# Changing a nanobody against a Caulobacter DUF7673 protein

Our target was a DUF7673 domain-containing protein from Caulobacter, or possibly one domain of it: MCVIARDLNESDSAMPMDEETQIALSRLVALAMDDTGASKAAADFLLAWWNAGDLGGFDLTQLWLLDDLAAGDMIQVFAFVARNNVYPDVVMDRAEIEALVRRWRPDQALAD

We started from this nanobody: QVQLVESGGGVVQPGRSLRLSCAASGSLFHLVTMGWYRQAPGKQRELVASITSVTGYTNYADSVKGRFTISRDNSKNTMYLQMNSLKPEDTAVYYCYARFLRIYSDGSTEDVDYWGQGTQVTVSS

In silico complex, binder last:
């Protein structure tokens, strides 16, 4: 469910992810699609959330590469992941995830 | 750089509908949020509706909830605002906006906003 419309009478039950976290995730994905050390850190985090077994885990010291805005975004998304047992394809288009794999894990993209 | 061009504004009677369009020229790479703001004479510019780039989350001002719907057509780099049940208090200049992440070579980041020129919507009998 990539787009969640809210009923005027609904509050907490309509969405697994609040607006602040949705903005943080969108900004983190934007960062991950660039080519800096911070971009790699954002990508490693997102791909570990998707499939750490095949795509690798996340080294926490990569947080030291992030400025306050990017680190705040990652912390916000991390808090969501800690409280919700969903993979990123529940909250974002799988095409975005596949783009991250092609960019940062080309051996996995070349398996076909 | 992105340029945003609004269209679809006009003069309508209360209770009627309008559909605003915002065409984006240039790259939407690093887009974070797109949306609509409006400004009535003598008032501050206010958020009307927004949509997040990756997650597709929509947010609406309380005054327009249930009447307005924001949507995107990624194939045409176009965003829409369907405005139903229009009221005189909806009279304003409507601006398309887009928020991007600027990423510097040292890895630092900041939000950068781009604005359209605005399109007038007038609701009057």
């Amino acid at each position: 469910m990539c787009v969640i419309a809210r009923d005027l009478n609904e509050s907490d039950s309509a969405m697994p992810m609040d607006e602040e976290t949705q903005i943080a995730l969108s900004r983190l994905v934007a960062l991950a699609m660039d080519d800096t050390g911070a971009s790699k850190a954002a990508a490693d985090f997102l791909l570990a959330w998707w499939n750490a077994g095949d795509l690798g885990g996340f080294d926490l010291t990569q947080l030291w590469l992030l400025d306050d805005l990017a680190a705040g975004d990652m912390i916000q998304v991390f808090a969501f992941v800690a409280r919700n047992n969903v993979y990123p394809d529940v909250v974002m288009d799988r095409a975005e995830i596949e783009a991250l794999v092609r960019r940062w894990r080309p051996d996995q993209a070349l398996a076909d | 750089q992105v340029q945003l061009v609004e269209s679809g504004g006009g003069v309508v009677q209360p209770g009627r509908s309008l559909r605003l369009s915002c065409a984006a020229s240039g790259s939407l790479f690093h887009l974070v949020t797109m949306g609509w703001y409006r400004q009535a004479p003598g008032k501050q510019r206010e958020l009307v509706a927004s949509i997040t780039s990756v997650t597709g989350y929509t947010n609406y001002a309380d005054s327009v909830k249930g009447r307005f719907t924001i949507s995107r057509d990624n194939s045409k780099n176009t965003m829409y605002l369907q405005m139903n049940s229009l009221k005189p208090e909806d009279t304003a200049v409507y601006y398309c906006y887009a928020r991007f992440l600027r990423i510097y070579s040292d890895g630092s980041t900041e939000d950068v906003d781009y604005w359209g020129q605005g399109t007038q919507v007038t609701v009057s009998s």

Let me show you the site, numbering each chain sequentially rather than by an antibody scheme. It was a largely helical surface, running from the target's Glu19 and Gln22 past Ser26 and Arg27 to Ala30 and Leu31, bordered by loop residues including Asp34, Asp67 and Met92. The nanobody's CDR2 covered the Gln22 end, CDR1 lay near Ala30, and CDR3 reached across Arg27 and Leu31 to Asp67.

Every structure and binding effect I describe came from computation, not measurement. Each mutant was built on and compared with the reference, meaning the best design so far.

## 1. Isoleucine 103 to valine

Changing isoleucine 103 to valine, in CDR3, was predicted to improve binding. Both side chains rested against the target's Leu31 and Asp34, so the contacts offered no explanation. Valine keeps the branched, hydrophobic character with one carbon fewer, and perhaps fitted more comfortably. This mutant became the reference.

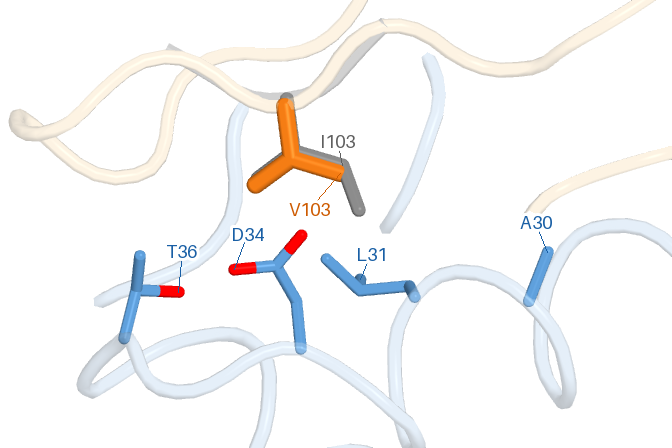
Isoleucine 103 to valine near the target's Leu31 and Asp34, with the old side chain gray, the new one orange and target residues blue. In every panel, a dashed line is a polar contact in that particular model; the description keeps to bonds found in a majority of the models.

## 2. Leucine 31 to serine

With the nanobody's leucine 31 changed to serine, predicted binding was far weaker. This CDR1 leucine had only grazed the target's Ala30, yet the mutant could not be placed reliably. So little contact hardly accounts for that; the leucine may have supported the loop itself.

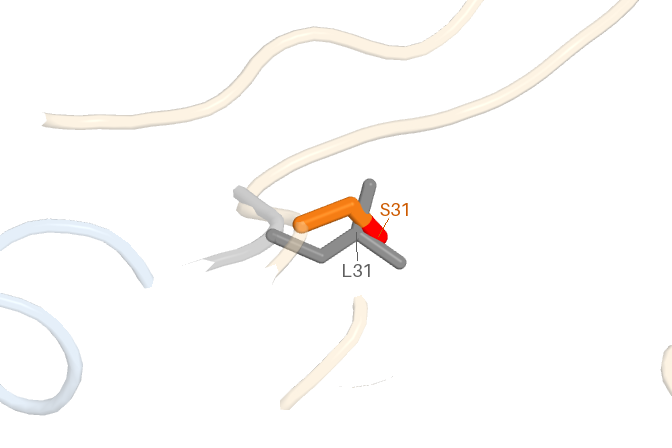
Leucine 31 to serine, overlaid on the reference pose, with no target residue near enough to draw.

## 3. Serine 105 to glycine

Serine 105 to glycine, in CDR3, gave a predicted loss. The position brushed the target's Thr36 before and after, which left the result unexplained. Glycine allows more backbone motion, so a looser loop is one possibility.

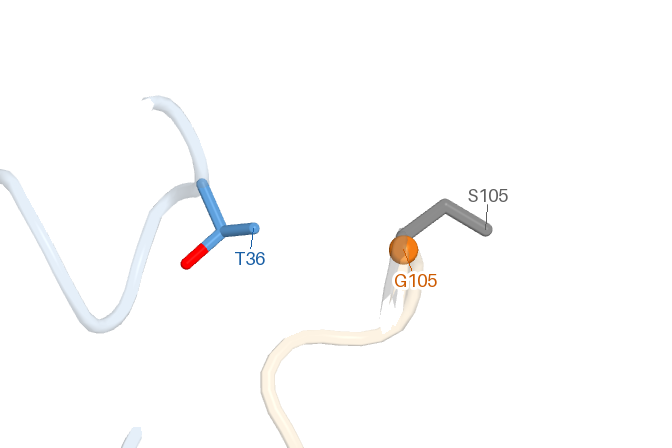
Serine 105 to glycine beside the target's Thr36.

## 4. Asparagine 59 to histidine

Changing asparagine 59 to histidine made the nanobody much less likely to bind, by the model. The CDR2 asparagine had lain against the target's Glu19 and hydrogen-bonded to it; the mutant had no dependable pose. Histidine can also donate a hydrogen bond, but its larger ring may not have suited that geometry.

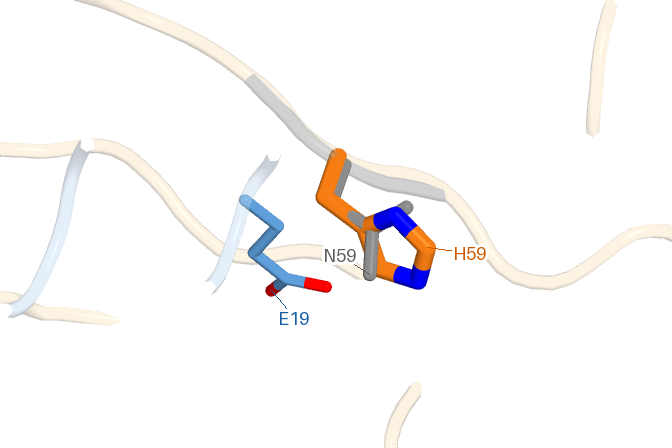
Asparagine 59 to histidine, overlaid on the reference pose, with the target's Glu19.

## 5. Valine 54 to lysine

Valine 54 to lysine was expected to reduce affinity sharply. This CDR2 valine had nestled among the target's Ser26, Val29, Met92 and Glu96, its backbone hydrogen-bonded to Ser26. You might think lysine could pair with Glu96, but no convincing complex emerged. A long, charged side chain probably fitted poorly into this partly hydrophobic spot.

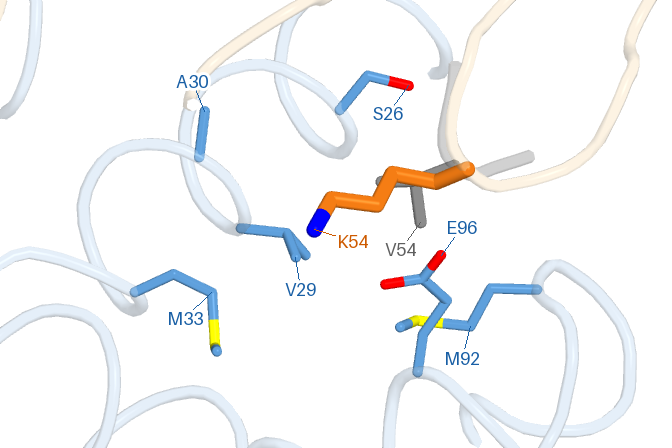
Valine 54 to lysine, overlaid on the reference pose, among the target's Ser26, Val29, Met92 and Glu96.

## 6. Threonine 55 to tryptophan

Next door, threonine 55 to tryptophan brought a large predicted loss. Threonine had hydrogen-bonded to the target's Gln22 and sat against both Gln22 and Leu25. With tryptophan, the binding arrangement was uncertain. I suspect the big ring could not reproduce that close, polar fit.

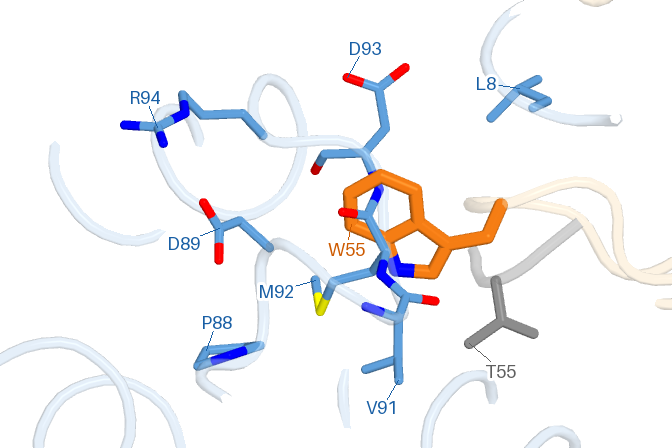
Threonine 55 to tryptophan, overlaid on the reference pose, near the target's Val91, Met92 and Asp93.

## 7. Valine 32 to leucine

Valine 32 to leucine, in CDR1, was predicted to impair binding severely. Valine had pressed against the target's Arg27, whereas the mutant found no trustworthy position. Leucine is just as greasy, but longer and differently branched, suggesting that shape mattered against this helix.

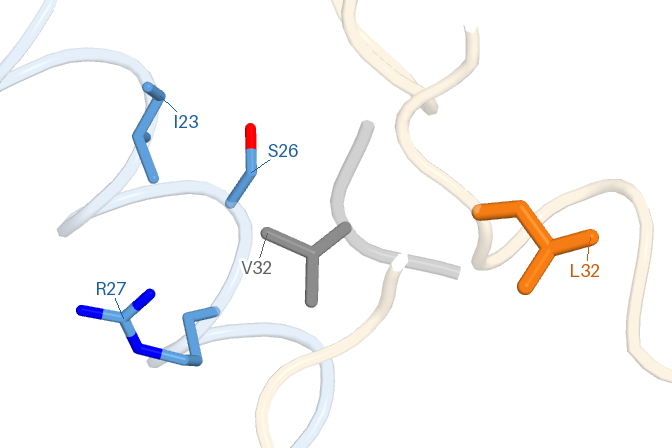
Valine 32 to leucine, overlaid on the reference pose, facing the target's Ile23, Ser26 and Arg27.

## 8. Leucine 101 to phenylalanine and threonine 109 to serine

Together, leucine 101 to phenylalanine and threonine 109 to serine left predicted binding much weaker. In CDR3, Leu101 had covered the target's Arg27, Ala30 and Leu31, while Thr109 hydrogen-bonded to Asp67 through backbone and side chain. The mutant gave no reliable pose. Either the added ring or the missing methyl group could have contributed; this pair alone could not tell us which.

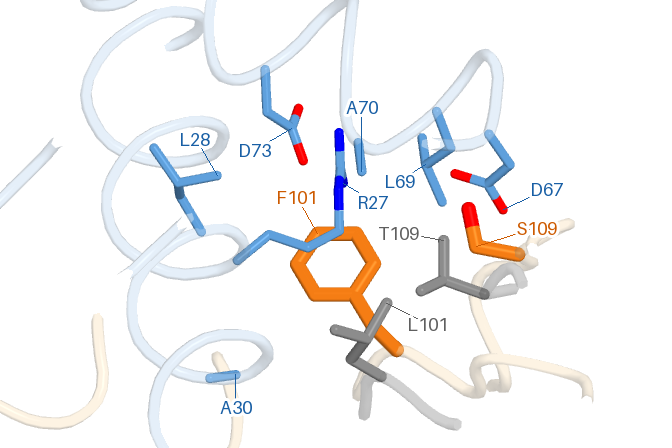
Leucine 101 to phenylalanine and threonine 109 to serine, overlaid on the reference pose, near the target's Arg27, Ala30 and Asp67.

## 9. Leucine 31 to phenylalanine and glutamate 110 to isoleucine

Combining leucine 31 to phenylalanine with glutamate 110 to isoleucine was expected to reduce affinity greatly. The original residues had only skimmed the target, at Ala30 and Leu69 respectively, yet the mutant could not be docked with confidence. The contacts did not explain this. The nanobody's position 31 may need leucine's particular shape, but removing a charge from CDR3 could also have mattered.

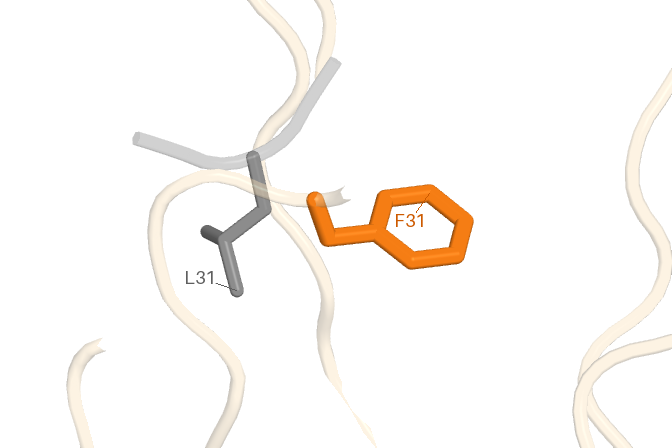
The nanobody's leucine 31 to phenylalanine, with no target residue close enough to show.

## 10. Threonine 55 to valine and tyrosine 104 to phenylalanine

Threonine 55 to valine plus tyrosine 104 to phenylalanine produced a steep predicted loss. Each change took away a hydroxyl. Val55 still touched the target's Gln22, but without the hydrogen bond or the Leu25 contact, while CDR3 position 104 stayed in faint contact with Thr36. The nanobody also lost hydrogen bonds from the Val54 backbone to Ser26 and from Asn59 to Glu19. That points toward threonine's hydroxyl helping to seat CDR2, although neither change was tested alone.

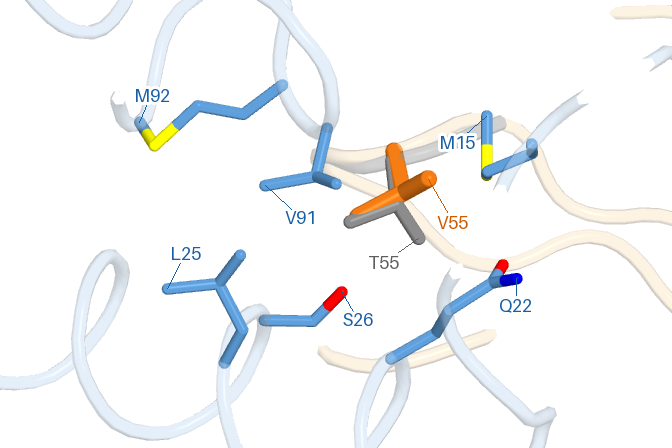
Threonine 55 to valine near the target's Gln22, Leu25 and Ser26.

## 11. Leucine 101 to phenylalanine

On its own, leucine 101 to phenylalanine made the nanobody far less likely to bind, by the model. The ring kept leucine's contacts with the target's Arg27, Ala30 and Leu31 and also reached Leu69, but the nanobody shifted. Its Thr52 left Gln22, and its Val54 lost both Glu96 and the backbone hydrogen bond to Ser26. Extra bulk in CDR3 apparently disturbed CDR2. This change could have sufficed for the large predicted loss in mutant 8, leaving the effect of serine 109 unknown.

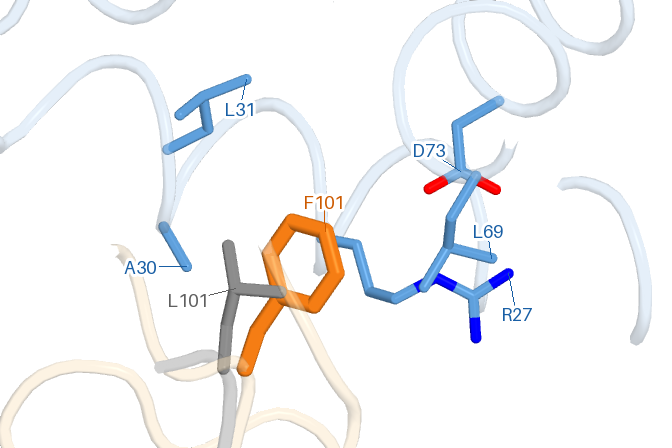
Leucine 101 to phenylalanine among the target's Arg27, Ala30, Leu31 and Leu69.

## 12. Histidine 30 to leucine and threonine 52 to arginine

For histidine 30 to leucine with threonine 52 to arginine, predicted binding was drastically weaker. His30, in CDR1, had touched the target's Ala30 and hydrogen-bonded to Asp34; Thr52, in CDR2, had rested on Gln22 and Ile23. No credible pose remained. Leucine's side chain cannot make that hydrogen bond, and arginine may have been too long and charged for its spot, but we could not separate the two.

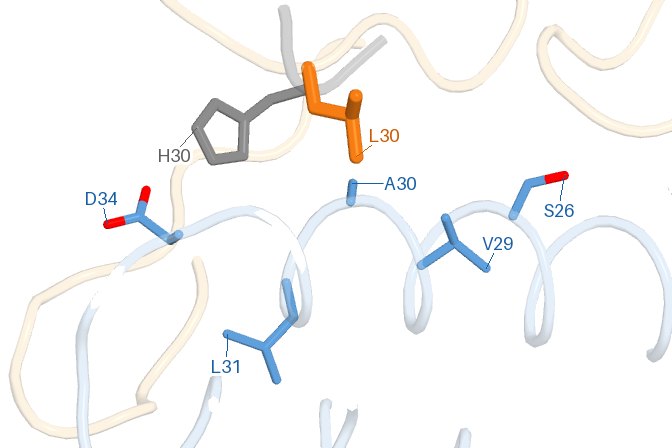
Histidine 30 to leucine, overlaid on the reference pose, near the target's Ala30 and Asp34.

## 13. Serine 53 to threonine

Serine 53 to threonine, in CDR2, was predicted to impair binding heavily. Both residues made only glancing contact with the target's Ser26, and the nanobody's Val32 even gained a contact there. Nothing in those contacts explained such a large effect from one methyl group.

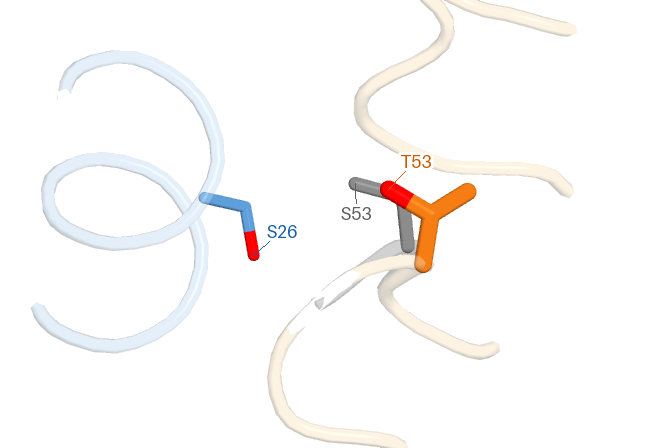
Serine 53 to threonine beside the target's Ser26.

## 14. Serine 50 to histidine and valine 103 to glycine

Serine 50 to histidine, paired with valine 103 to glycine, led to a major predicted loss. Ser50, in CDR2, had been at the fringe of the target's Glu19, and Val103 had lain against Leu31 and Asp34. The mutant's placement was unresolved. Glycine removed a packing side chain and histidine added bulk, so either could have been responsible.

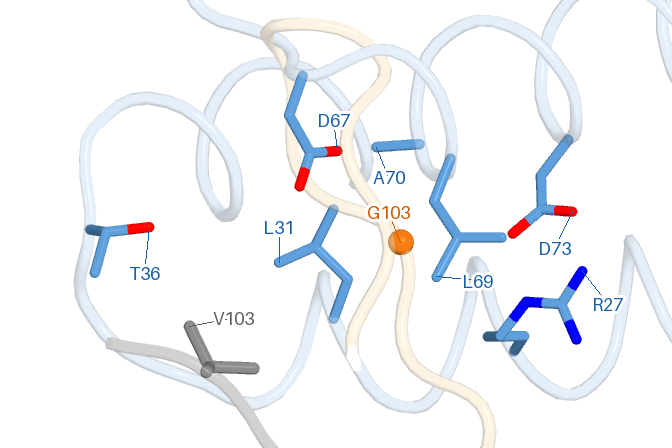
Valine 103 to glycine, overlaid on the reference pose, near the target's Leu31 and Thr36.

## 15. Threonine 33 to isoleucine and threonine 52 to isoleucine

Changing threonine 33 and threonine 52 both to isoleucine was expected to enhance affinity. CDR1 position 33, previously without a steady contact, now brushed the target's Ile23, and position 52 kept Gln22 and Ile23. Isoleucine retains threonine's branching, and plausibly gave Ile23 more hydrophobic company.

The neighbors also rearranged. The nanobody's Val32 gained a backbone hydrogen bond to Ser26 as Val54 lost its own, and His30 picked up Met33. Val54 traded Glu96 for Leu25, which Thr55 let go. Neither isoleucine could be credited alone, and both went into the new reference.

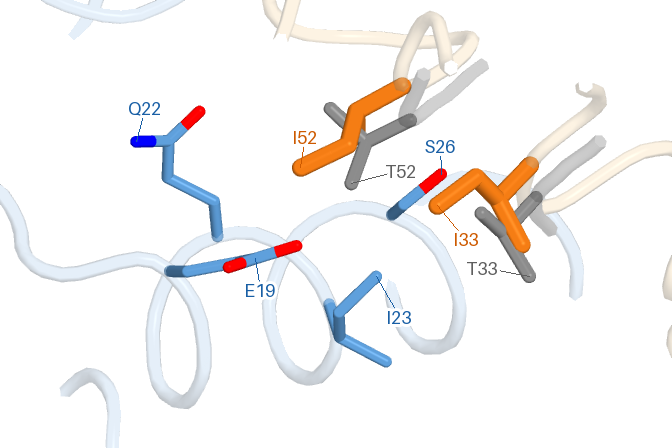
Threonines 33 and 52 to isoleucine near the target's Glu19, Gln22, Ile23 and Ser26.

## 16. Serine 53 to tyrosine and valine 103 to proline

With serine 53 to tyrosine and valine 103 to proline, the nanobody was less likely to bind, by the model. Tyr53 grazed the target's Glu96 as well as Ser26, while Pro103 kept Asp34 but lost Leu31. Elsewhere, the nanobody's Val54 regained Glu96 and its Lys76 formed a salt bridge with Asp93, but His30 left Met33 and Thr109 left Leu31. Reduced coverage of the target's Leu31 may have outweighed the additions, though the changes were not separated.

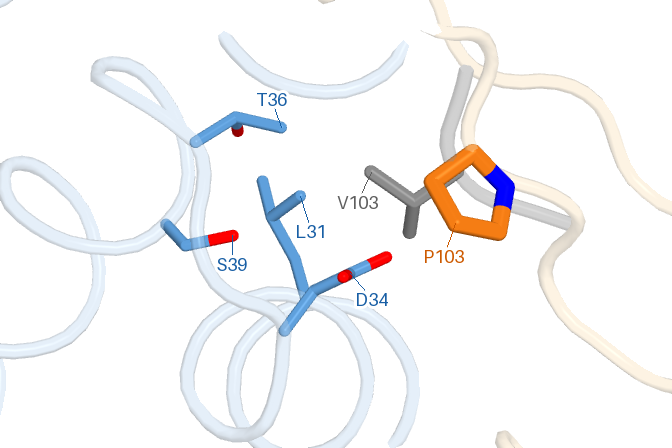
Valine 103 to proline near the target's Leu31, Asp34 and Thr36.

## 17. Leucine 101 to tryptophan

Leucine 101 to tryptophan made predicted binding far weaker. Like phenylalanine, it reached the target's Leu69 while retaining Arg27, Ala30 and Leu31. Again, other contacts disappeared: the nanobody's Val32 lost its backbone hydrogen bond to Ser26, Ile52 left Ile23, and Thr109 left Leu31. Both aromatic rings seemed to win a local contact at the expense of the wider fit.

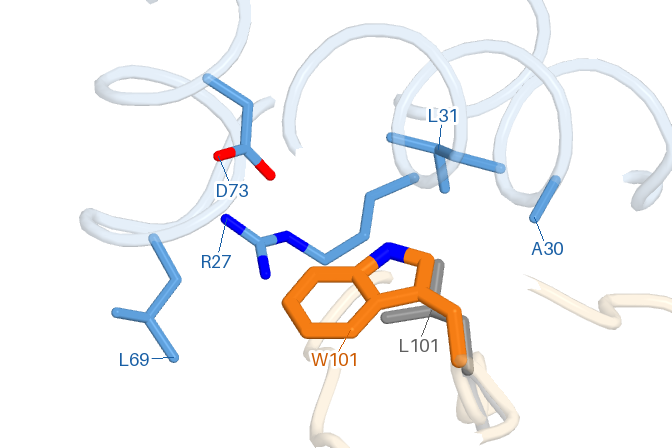
Leucine 101 to tryptophan among the target's Arg27, Ala30, Leu31 and Leu69.

## What the predictions favored

The best design was mutant 15, carrying isoleucine 103 to valine and threonines 33 and 52 to isoleucine. Its interface was modelled with confidence, and its predicted binding was far stronger than the starting nanobody's.

Here is its sequence: QVQLVESGGGVVQPGRSLRLSCAASGSLFHLVIMGWYRQAPGKQRELVASIISVTGYTNYADSVKGRFTISRDNSKNTMYLQMNSLKPEDTAVYYCYARFLRVYSDGSTEDVDYWGQGTQVTVSS

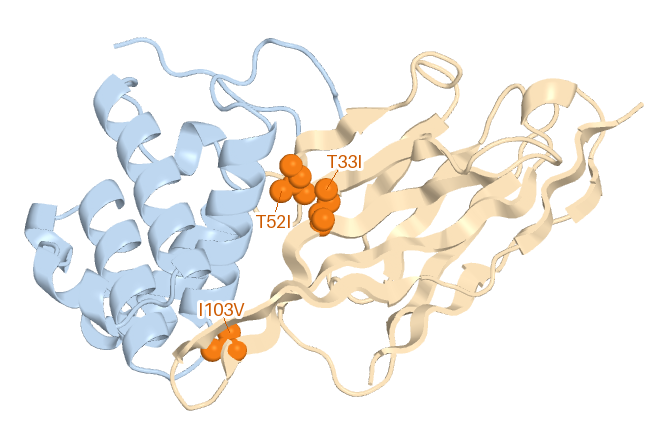
The final complex, with the target pale blue, the nanobody pale orange and side chains that differ from the start as orange spheres.

So what did this target want? The predictions favored compact, nonaromatic hydrophobic side chains along its helix. The nanobody's Val32 and Leu101 met Arg27, Leu101 and Val103 covered Leu31, and Val54 sat among Leu25, Ser26, Val29 and Met92. Isoleucines 33 and 52 were favored as a pair near Ile23, with Tyr57 alongside on Met15 and Gln22.

Around these, the modelled interface used well-placed polar partners: the nanobody's His30 for Asp34, Thr55 for Gln22, Thr109 for Asp67 and Asp111 for a salt bridge with Arg27. Backbone hydrogen bonds linked Val32 to Ser26 and Val54 to Asp93. The nanobody's Arg99 remained near the like-charged Arg27, and no mutant tested it.

Finally, the predictions argued against aromatic rings at nanobody positions 55 and 101, lysine at 54, leucine at 32 and histidine at 59. They also favored leaving its Leu31, Ser53 and Ser105 alone, however little these touched the target, and avoiding bulk that adds a contact but unsettles the rest of the interface.